# Designing a minibinder against a Fiersviridae coat protein

Target, the Fiersviridae coat protein: MPQASNISIDDGQAAPSTHVFTVIKPQNDDSPSEFRDLSRTTRDQQVQITELVTRAKGNSSRDKVKLQITIPILRTDITGTTRVVDWSSVRCDYTIPQSCTDAEKADLFAYAKNLAAHASVEAAVVTSLPQY

Starting binder: SKKEMYKSAVLQIIRIFKEAGADEDQVDLVTRVYKEEIEDEDDEDNIRMVVKSSFFNGLYLNIIEDDLAGDPKKYNEAMSLLRLLNQ

This is the structural model for those sequences.
């Protein structure tokens, strides 16, 4: 069985910094695994990644891999108190028929990765405007 | 169904917060998390991704600790519902 390990991801700043998302818990049944960047003080403020892998059962035809990134938005008031005031998130939902070959899974992963990195997607996220 | 149990439990916690007169900005934030991540969600696993996360639990626990510590009945009721969500 694979063991959960920390995840290192670069941020999107002009000079990117690498952020380590520390394993908080592995997945347990239908309870997702969790990873957090511990650089912020409390868990409600920390950027987190959750993952849930569900294997198809019996004749259920599909494995699922669900990922969510949650980015709390913080503000510090005049007294110096930092609070969560909002959040942003990304959800990824992979649905994988059990009949998929390894090559077909590789394509699914590659398209998801390359689409997320595509300039048209970045433009939509930055501007909140649909593409023509 | 389990998704209706999750939705009902979260709404009950929010109602407890409102009845206790908890901080309005914090109650507004956790209500928005419910409305945007849970209320219209049909996939039970997507709801679990939210309610079992440290982000969700941290926000709710902050209100419980900050505003319900002096009301043992509401504190215990909110904590019991939060534990139910995390089973």
């Amino acid at each position: 069985m694979p063991q959960a390990s920390n995840i290192s991801i670069d941020d999107g700043q002009a000079a990117p910094s690498t952020h380590v998302f520390t394993v908080i818990k592995p997945q347990n049944d239908d309870s997702p695994s969790e990873f957090r960047d511990l650089s912020r003080t409390t868990r409600d403020q920390q950027v987190q990644i959750t993952e849930l892998v569900t294997r198809a059962k019996g004749n259920s035809s599909r494995d699922k891999v669900k990922l969510q990134i949650t980015i709390p938005i913080l503000r510090t008031d005049i007294t110096g108190t930092t609070r969560v005031v909002d959040w942003s998130s990304v959800r990824c939902d992979y649905t994988i028929p059990q009949s998929c070959t390894d090559a077909e899974k590789a394509d699914l992963f590659a398209y998801a990765k390359n689409l997320a990195a595509h300039a048209s997607v970045e433009a939509a996220v930055v501007t909140s405007l649909p593409q023509y | 169904s389990k998704k209706e149990m999750y939705k009902s439990a979260v709404l009950q916690i929010i109602r407890i917060f409102k009845e206790a007169g908890a901080d309005e900005d914090q109650v507004d934030l956790v209500t928005r998390v419910y409305k945007e991540e849970i209320e219209d969600e049909d996939d039970e696993d997507n709801i679990r991704m939210v309610v079992k996360s440290s982000f969700f639990n941290g926000l709710y626990l902050n209100i419980i600790e900050d505003d319900l510590a002096g009301d043992p009945k509401k504190y215990n009721e909110a904590m019991s519902l939060l534990r139910l969500l995390n089973q």

All structures and outcomes here are computed predictions, not laboratory measurements.

## Step 1: E to K at position 37, R to K at position 48

Problem: What follows from placing lysines in binder helices 2 and 3?

Solution: Predicted affinity is lower than for the starting design. Binder K48 preserves the salt bridge to target D30. Binder K37 still reaches target W87 and S89 but loses its bonds to R91, suggesting that an acid suits this spot better.

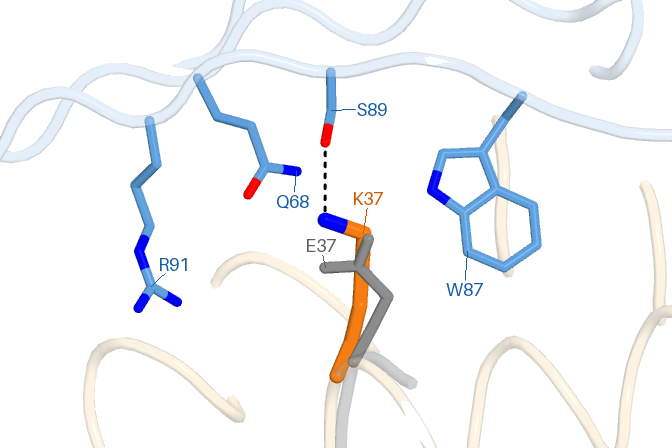
E to K at position 37 near target W87, S89 and R91, with the old side chain gray, the new orange and target residues blue. Only one of the repeated predictions is pictured each time, with dashes for its possible hydrogen bonds; only those that persist from model to model count as bonds in the text.

## Step 2: E to R at position 41, K to A at position 52

Problem: What if a binder loop reverses a charge while helix 3 loses one?

Solution: The variant ranks far lower, with no reliable binding mode. Binder E41 originally pairs with target R91, while K52 lies against target S31 and P32. Either loss could matter.

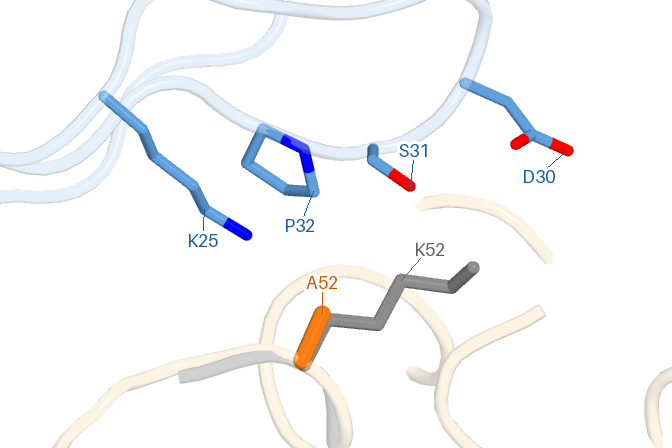
K to A at position 52, overlaid on the earlier pose near target S31 and P32.

## Step 3: E to S at position 37, R to E at position 48

Problem: How does the binder fare with one side chain shortened and another made acidic?

Solution: This is predicted to impair binding. Binder S37 only grazes target W87, giving up the bonds to it, S89 and R91. Binder E48 cannot pair with acidic target D30. Losing both salt bridges probably contributes.

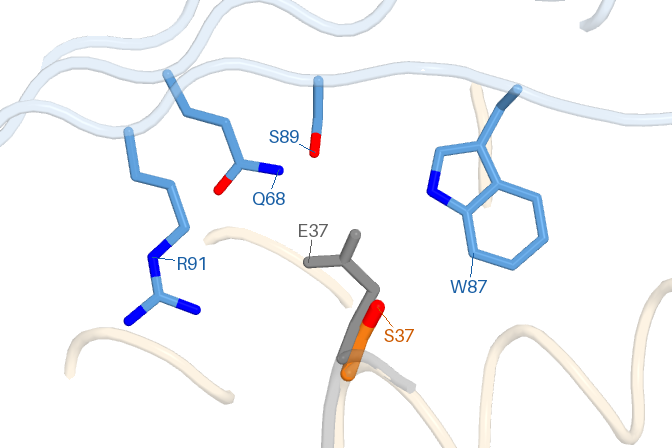
E to S at position 37 near target W87, S89 and R91.

## Step 4: E to H at position 41, F to I at position 55

Problem: What happens when the binder's loop gains a ring and helix 4 loses one?

Solution: The design underperforms badly in silico. Binder H41 forms no salt bridge with target R91. Binder I55 retains target T70 and W87 but loses P72 and the backbone hydrogen bond to Q48. A flat ring may fit there better.

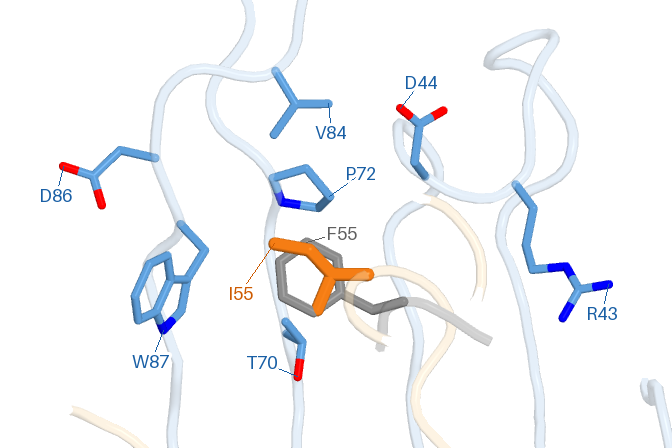
F to I at position 55 near target T70, P72 and W87.

## Step 5: D to Y at position 45, N to R at position 62

Problem: How do larger side chains fare in binder helices 3 and 4?

Solution: They rank lower. Binder Y45 adds target D30 and T54 to its contacts with L52 and K66, and binder R62 turns a hydrogen bond to target D44 into a salt bridge. These apparent gains leave the decline unexplained.

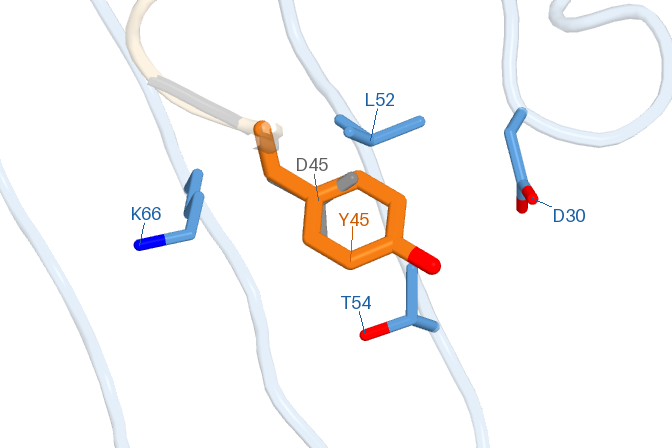
D to Y at position 45 near target D30, L52, T54 and K66.

## Step 6: D to S at position 23, L to Y at position 59

Problem: What comes of removing a binder loop charge and adding a ring to helix 4?

Solution: Predicted affinity is much lower. Binder S23 loses only a marginal contact with target R83, and Y59 still meets target D44 and V84. Hydrogen bonds from binder E37 to target S89 and binder S53 to target Q48 disappear, so the ring may disturb the fit.

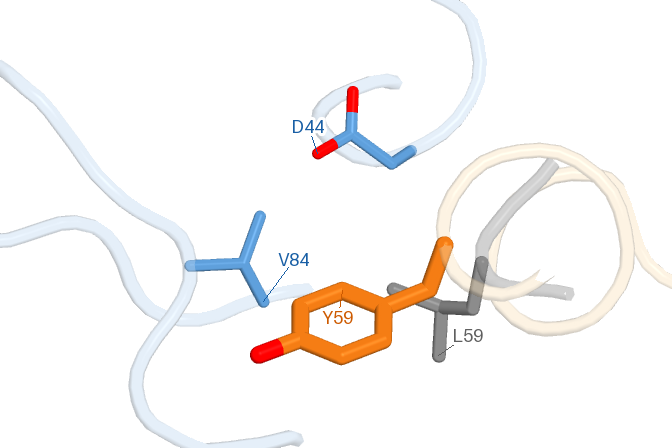
L to Y at position 59 near target D44 and V84.

## Step 7: V to A at position 50, S to I at position 54

Problem: What if binder helix 3 sheds bulk while helix 4 gains it?

Solution: The variant ranks far lower, and its placement is uncertain. Binder V50 only brushes the target, whereas S54 hydrogen-bonds to target E34, R36 and Q48. Branched isoleucine may crowd that polar site, though alanine could also weaken the binder's fold.

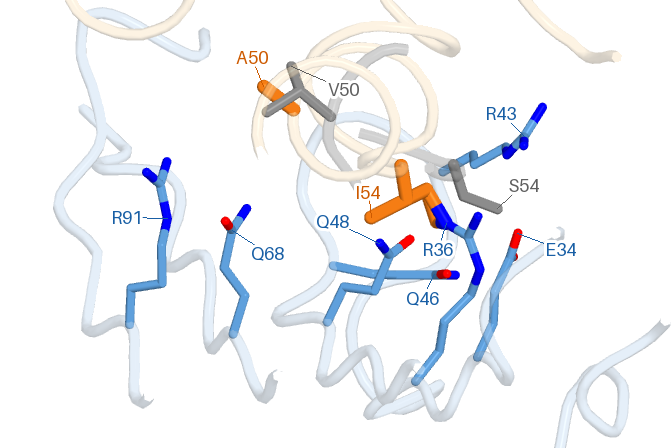
V to A at position 50 and S to I at position 54, near target E34, R36, Q48 and Q68.

## Step 8: R to I at position 48, S to G at position 54

Problem: How does the binder respond to losing a charge and a hydroxyl?

Solution: Its rank is essentially unchanged. Binder G54 keeps the backbone hydrogen bonds to target E34 and Q48, so the hydroxyl looks dispensable. Binder I48 rests on target D30 and P32, while binder K2 and K52 pair with D30, perhaps replacing the lost salt bridge.

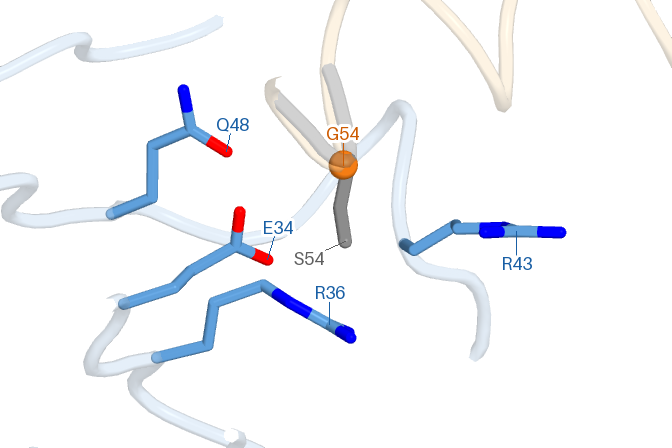
S to G at position 54 near target E34, R36 and Q48.

## Step 9: M to H at position 49, L to M at position 59

Problem: What follows from replacing hydrophobic residues in binder helices 3 and 4?

Solution: The pair underperforms in silico. Binder H49 gains a hydrogen bond to target T50 but loses Q68. Binder M59 leaves target V84 and hardly reaches D44. Poorer nonpolar packing is a plausible cause.

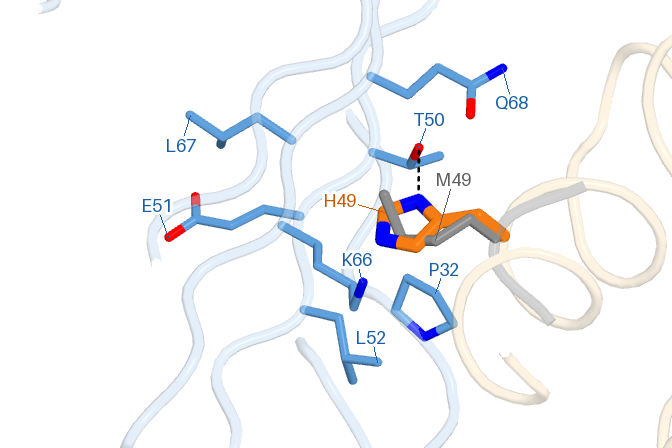
M to H at position 49 near target T50, K66 and Q68.

## Step 10: N to D at position 46, S to G at position 54

Problem: What does an acid in binder helix 3 do alongside glycine in helix 4?

Solution: The combination is predicted to improve binding and becomes the current lead. Binder D46 turns a hydrogen bond to target K66 into a salt bridge, despite nearby target D93. Binder G54 retains its backbone bonds. Step 8 hints that the acid matters more, but neither change is tested alone.

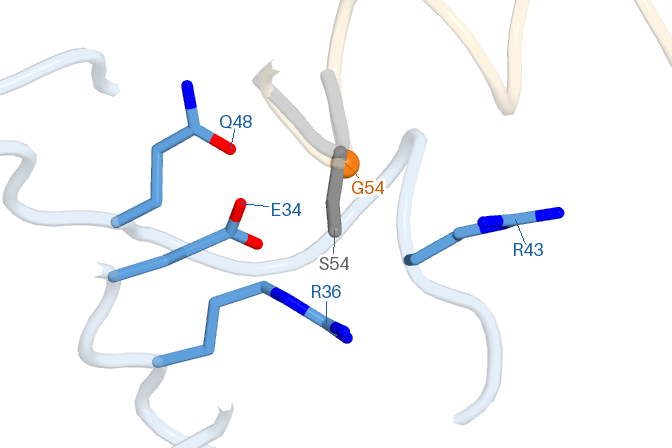
S to G at position 54 beside target E34, R36 and Q48.

## Step 11: D to L at position 45, L to Q at position 59

Problem: What if binder helix 3 becomes more hydrophobic and helix 4 more polar?

Solution: Predicted affinity falls far below the current lead's. Binder L45 adds contact with target T54 but removes an acid beside K66. Binder Q59 loses target V84, and K52 loses hydrogen bonds to target K25 and S31. The original polarities seem better matched.

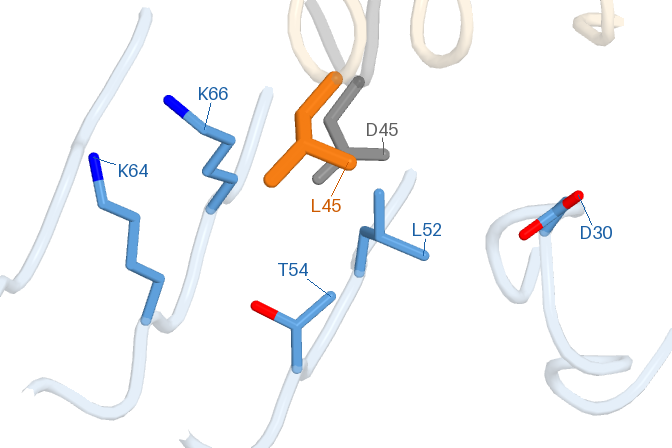
D to L at position 45 near target L52, T54 and K66.

## Step 12: Q to S at position 26, K to R at position 35

Problem: Do these polar swaps in binder helix 2 matter?

Solution: The ranking is about the same, and the current lead stays. Neither position engages the target steadily before or after, which probably explains the tolerance.

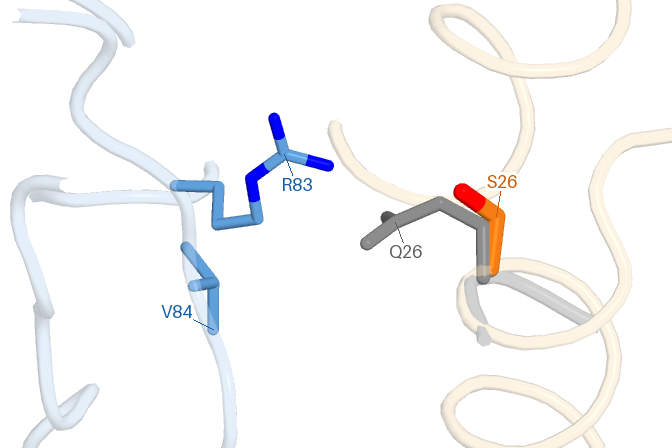
Q to S at position 26, with target R83 and V84.

## Step 13: Q to R at position 26, E to R at position 41

Problem: How do arginines fare in binder helix 2 and the following loop?

Solution: This design outperforms the current lead in silico and replaces it. Binder R26 makes no lasting target contact. Binder R41 trades a salt bridge for packing against target R91, despite their like charges, and binder D46 gains a backbone hydrogen bond to R91. That rearrangement may help, though the credit cannot be divided. Step 2 also contains R41, so its decline may reflect A52 or the different background.

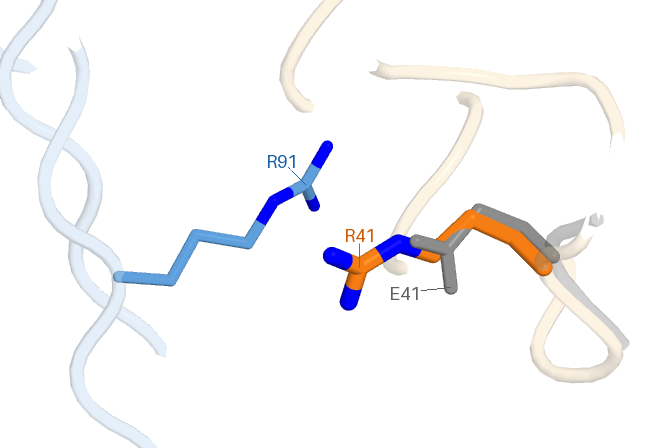
E to R at position 41 beside target R91.

## Step 14: L to Y at position 29, F to H at position 55

Problem: What do polar rings do in binder helices 2 and 4?

Solution: They are predicted to impair binding. Binder Y29 extends beyond target V84 and W87 to V85 and D86, and H55 keeps phenylalanine's contacts. However, binder L59 loses target V84. This largely nonpolar patch may disfavor polar rings.

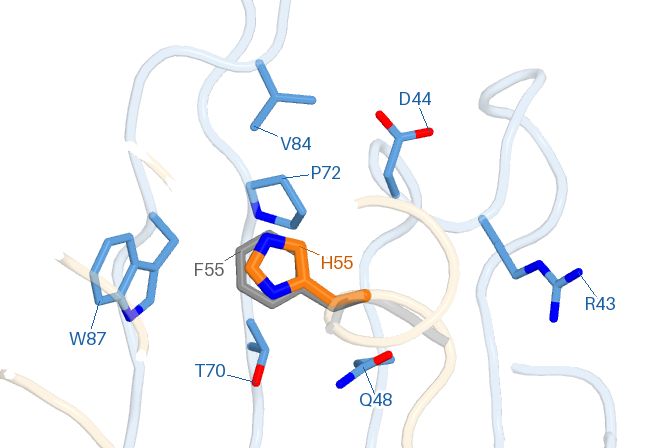
F to H at position 55 near target T70, P72 and W87.

## Step 15: R to D at position 41, V to L at position 50

Problem: What if the binder's loop turns acidic again while helix 3 gains bulk?

Solution: The variant ranks lower. Binder D41 and D46 both form salt bridges with target R91, but L50 has no stable target contact. Binder E37, D46 and M49 lose hydrogen bonds to target Q68, R91 and T50, respectively, which may outweigh the charge pairing.

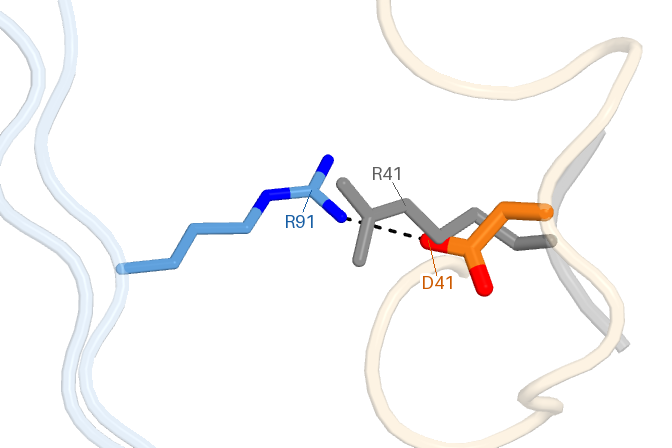
R to D at position 41 beside target R91.

## Step 16: K to E at position 52, F to W at position 55

Problem: How do a charge reversal and a larger ring affect the binder?

Solution: Predicted affinity is about level, so neither change is kept. Binder E52 retains the backbone bond to target K25 and hydrogen-bonds to S31, suggesting that positive charge is optional. Binder W55 adds packing against target Q48, while G54 loses its bond to that residue.

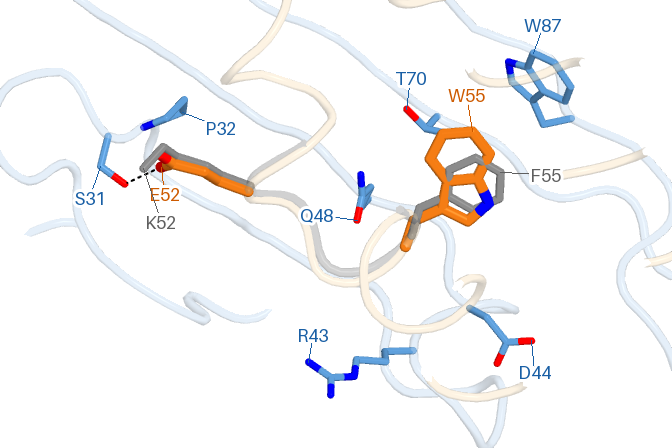
K to E at position 52 and F to W at position 55, near target S31, Q48 and W87.

## Step 17: V to I at position 33, M to Y at position 49

Problem: What comes of enlarging hydrophobic residues in binder helices 2 and 3?

Solution: Predicted affinity drops sharply. Binder I33 still touches target W87, but Y49 loses target E51 and the backbone bond to T50. Binder R32 and E37 also lose hydrogen bonds. As in step 9, a rigid ring may fit less well than flexible methionine.

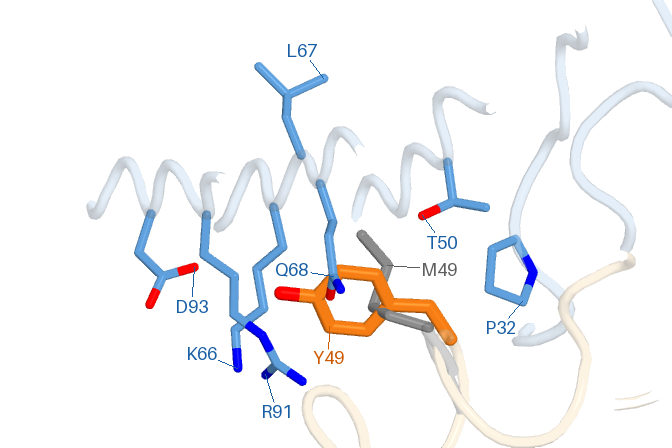
M to Y at position 49 near target P32, T50 and K66.

## Step 18: D to Y at position 25, R to W at position 41

Problem: How do aromatics fare in place of charges in binder helix 2 and the following loop?

Solution: They underperform in silico. Binder Y25 trades a faint contact with target R83 for packing on V85, and W41 still lies against target R91. The contacts offer no clear explanation.

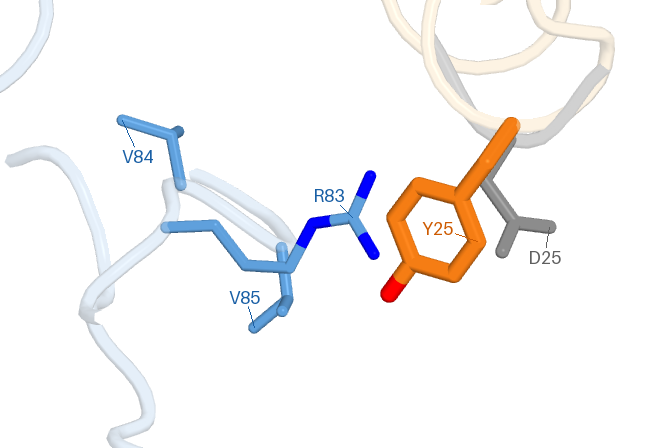
D to Y at position 25 near target R83 and V85.

## The resulting design

The best design comes from step 13, ranking far above the start with a confidently predicted interface. It carries Q to R at position 26, E to R at position 41, N to D at position 46 and S to G at position 54.

Final sequence: SKKEMYKSAVLQIIRIFKEAGADEDRVDLVTRVYKEEIEDRDDEDDIRMVVKSGFFNGLYLNIIEDDLAGDPKKYNEAMSLLRLLNQ

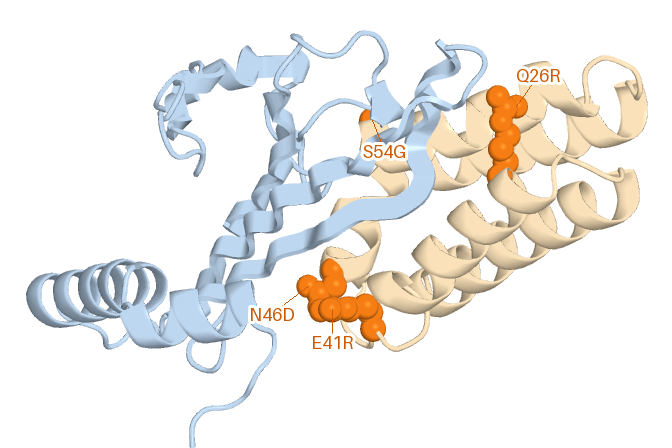
The final complex, with the target pale blue, the binder pale orange and changed side chains as orange spheres.

## What this target wants

The predictions favor nonpolar packing framed by polar bonds. Binder L29, V33 and an aromatic at position 55, F or possibly W, gather around target W87. Binder L59 covers target V84, and flexible M49 spans target P32, T50 and K66 to Q68.

Among charged residues, they favor binder R32 at target D86, E37 at target R91, and acids at positions 43, 45 and 46 around target K66. Binder R41 accompanies a gain despite facing target R91, so charge matching alone is a poor guide. Position 54 suits a small residue whose backbone can reach target E34 and Q48.

Because the changes come in pairs, individual warnings are tentative. The predictions argue against removing the acid at binder position 37 or 45, rings at 49, isoleucine at 54 or 55, and replacing L59. Extra contacts alone do not ensure higher predicted affinity.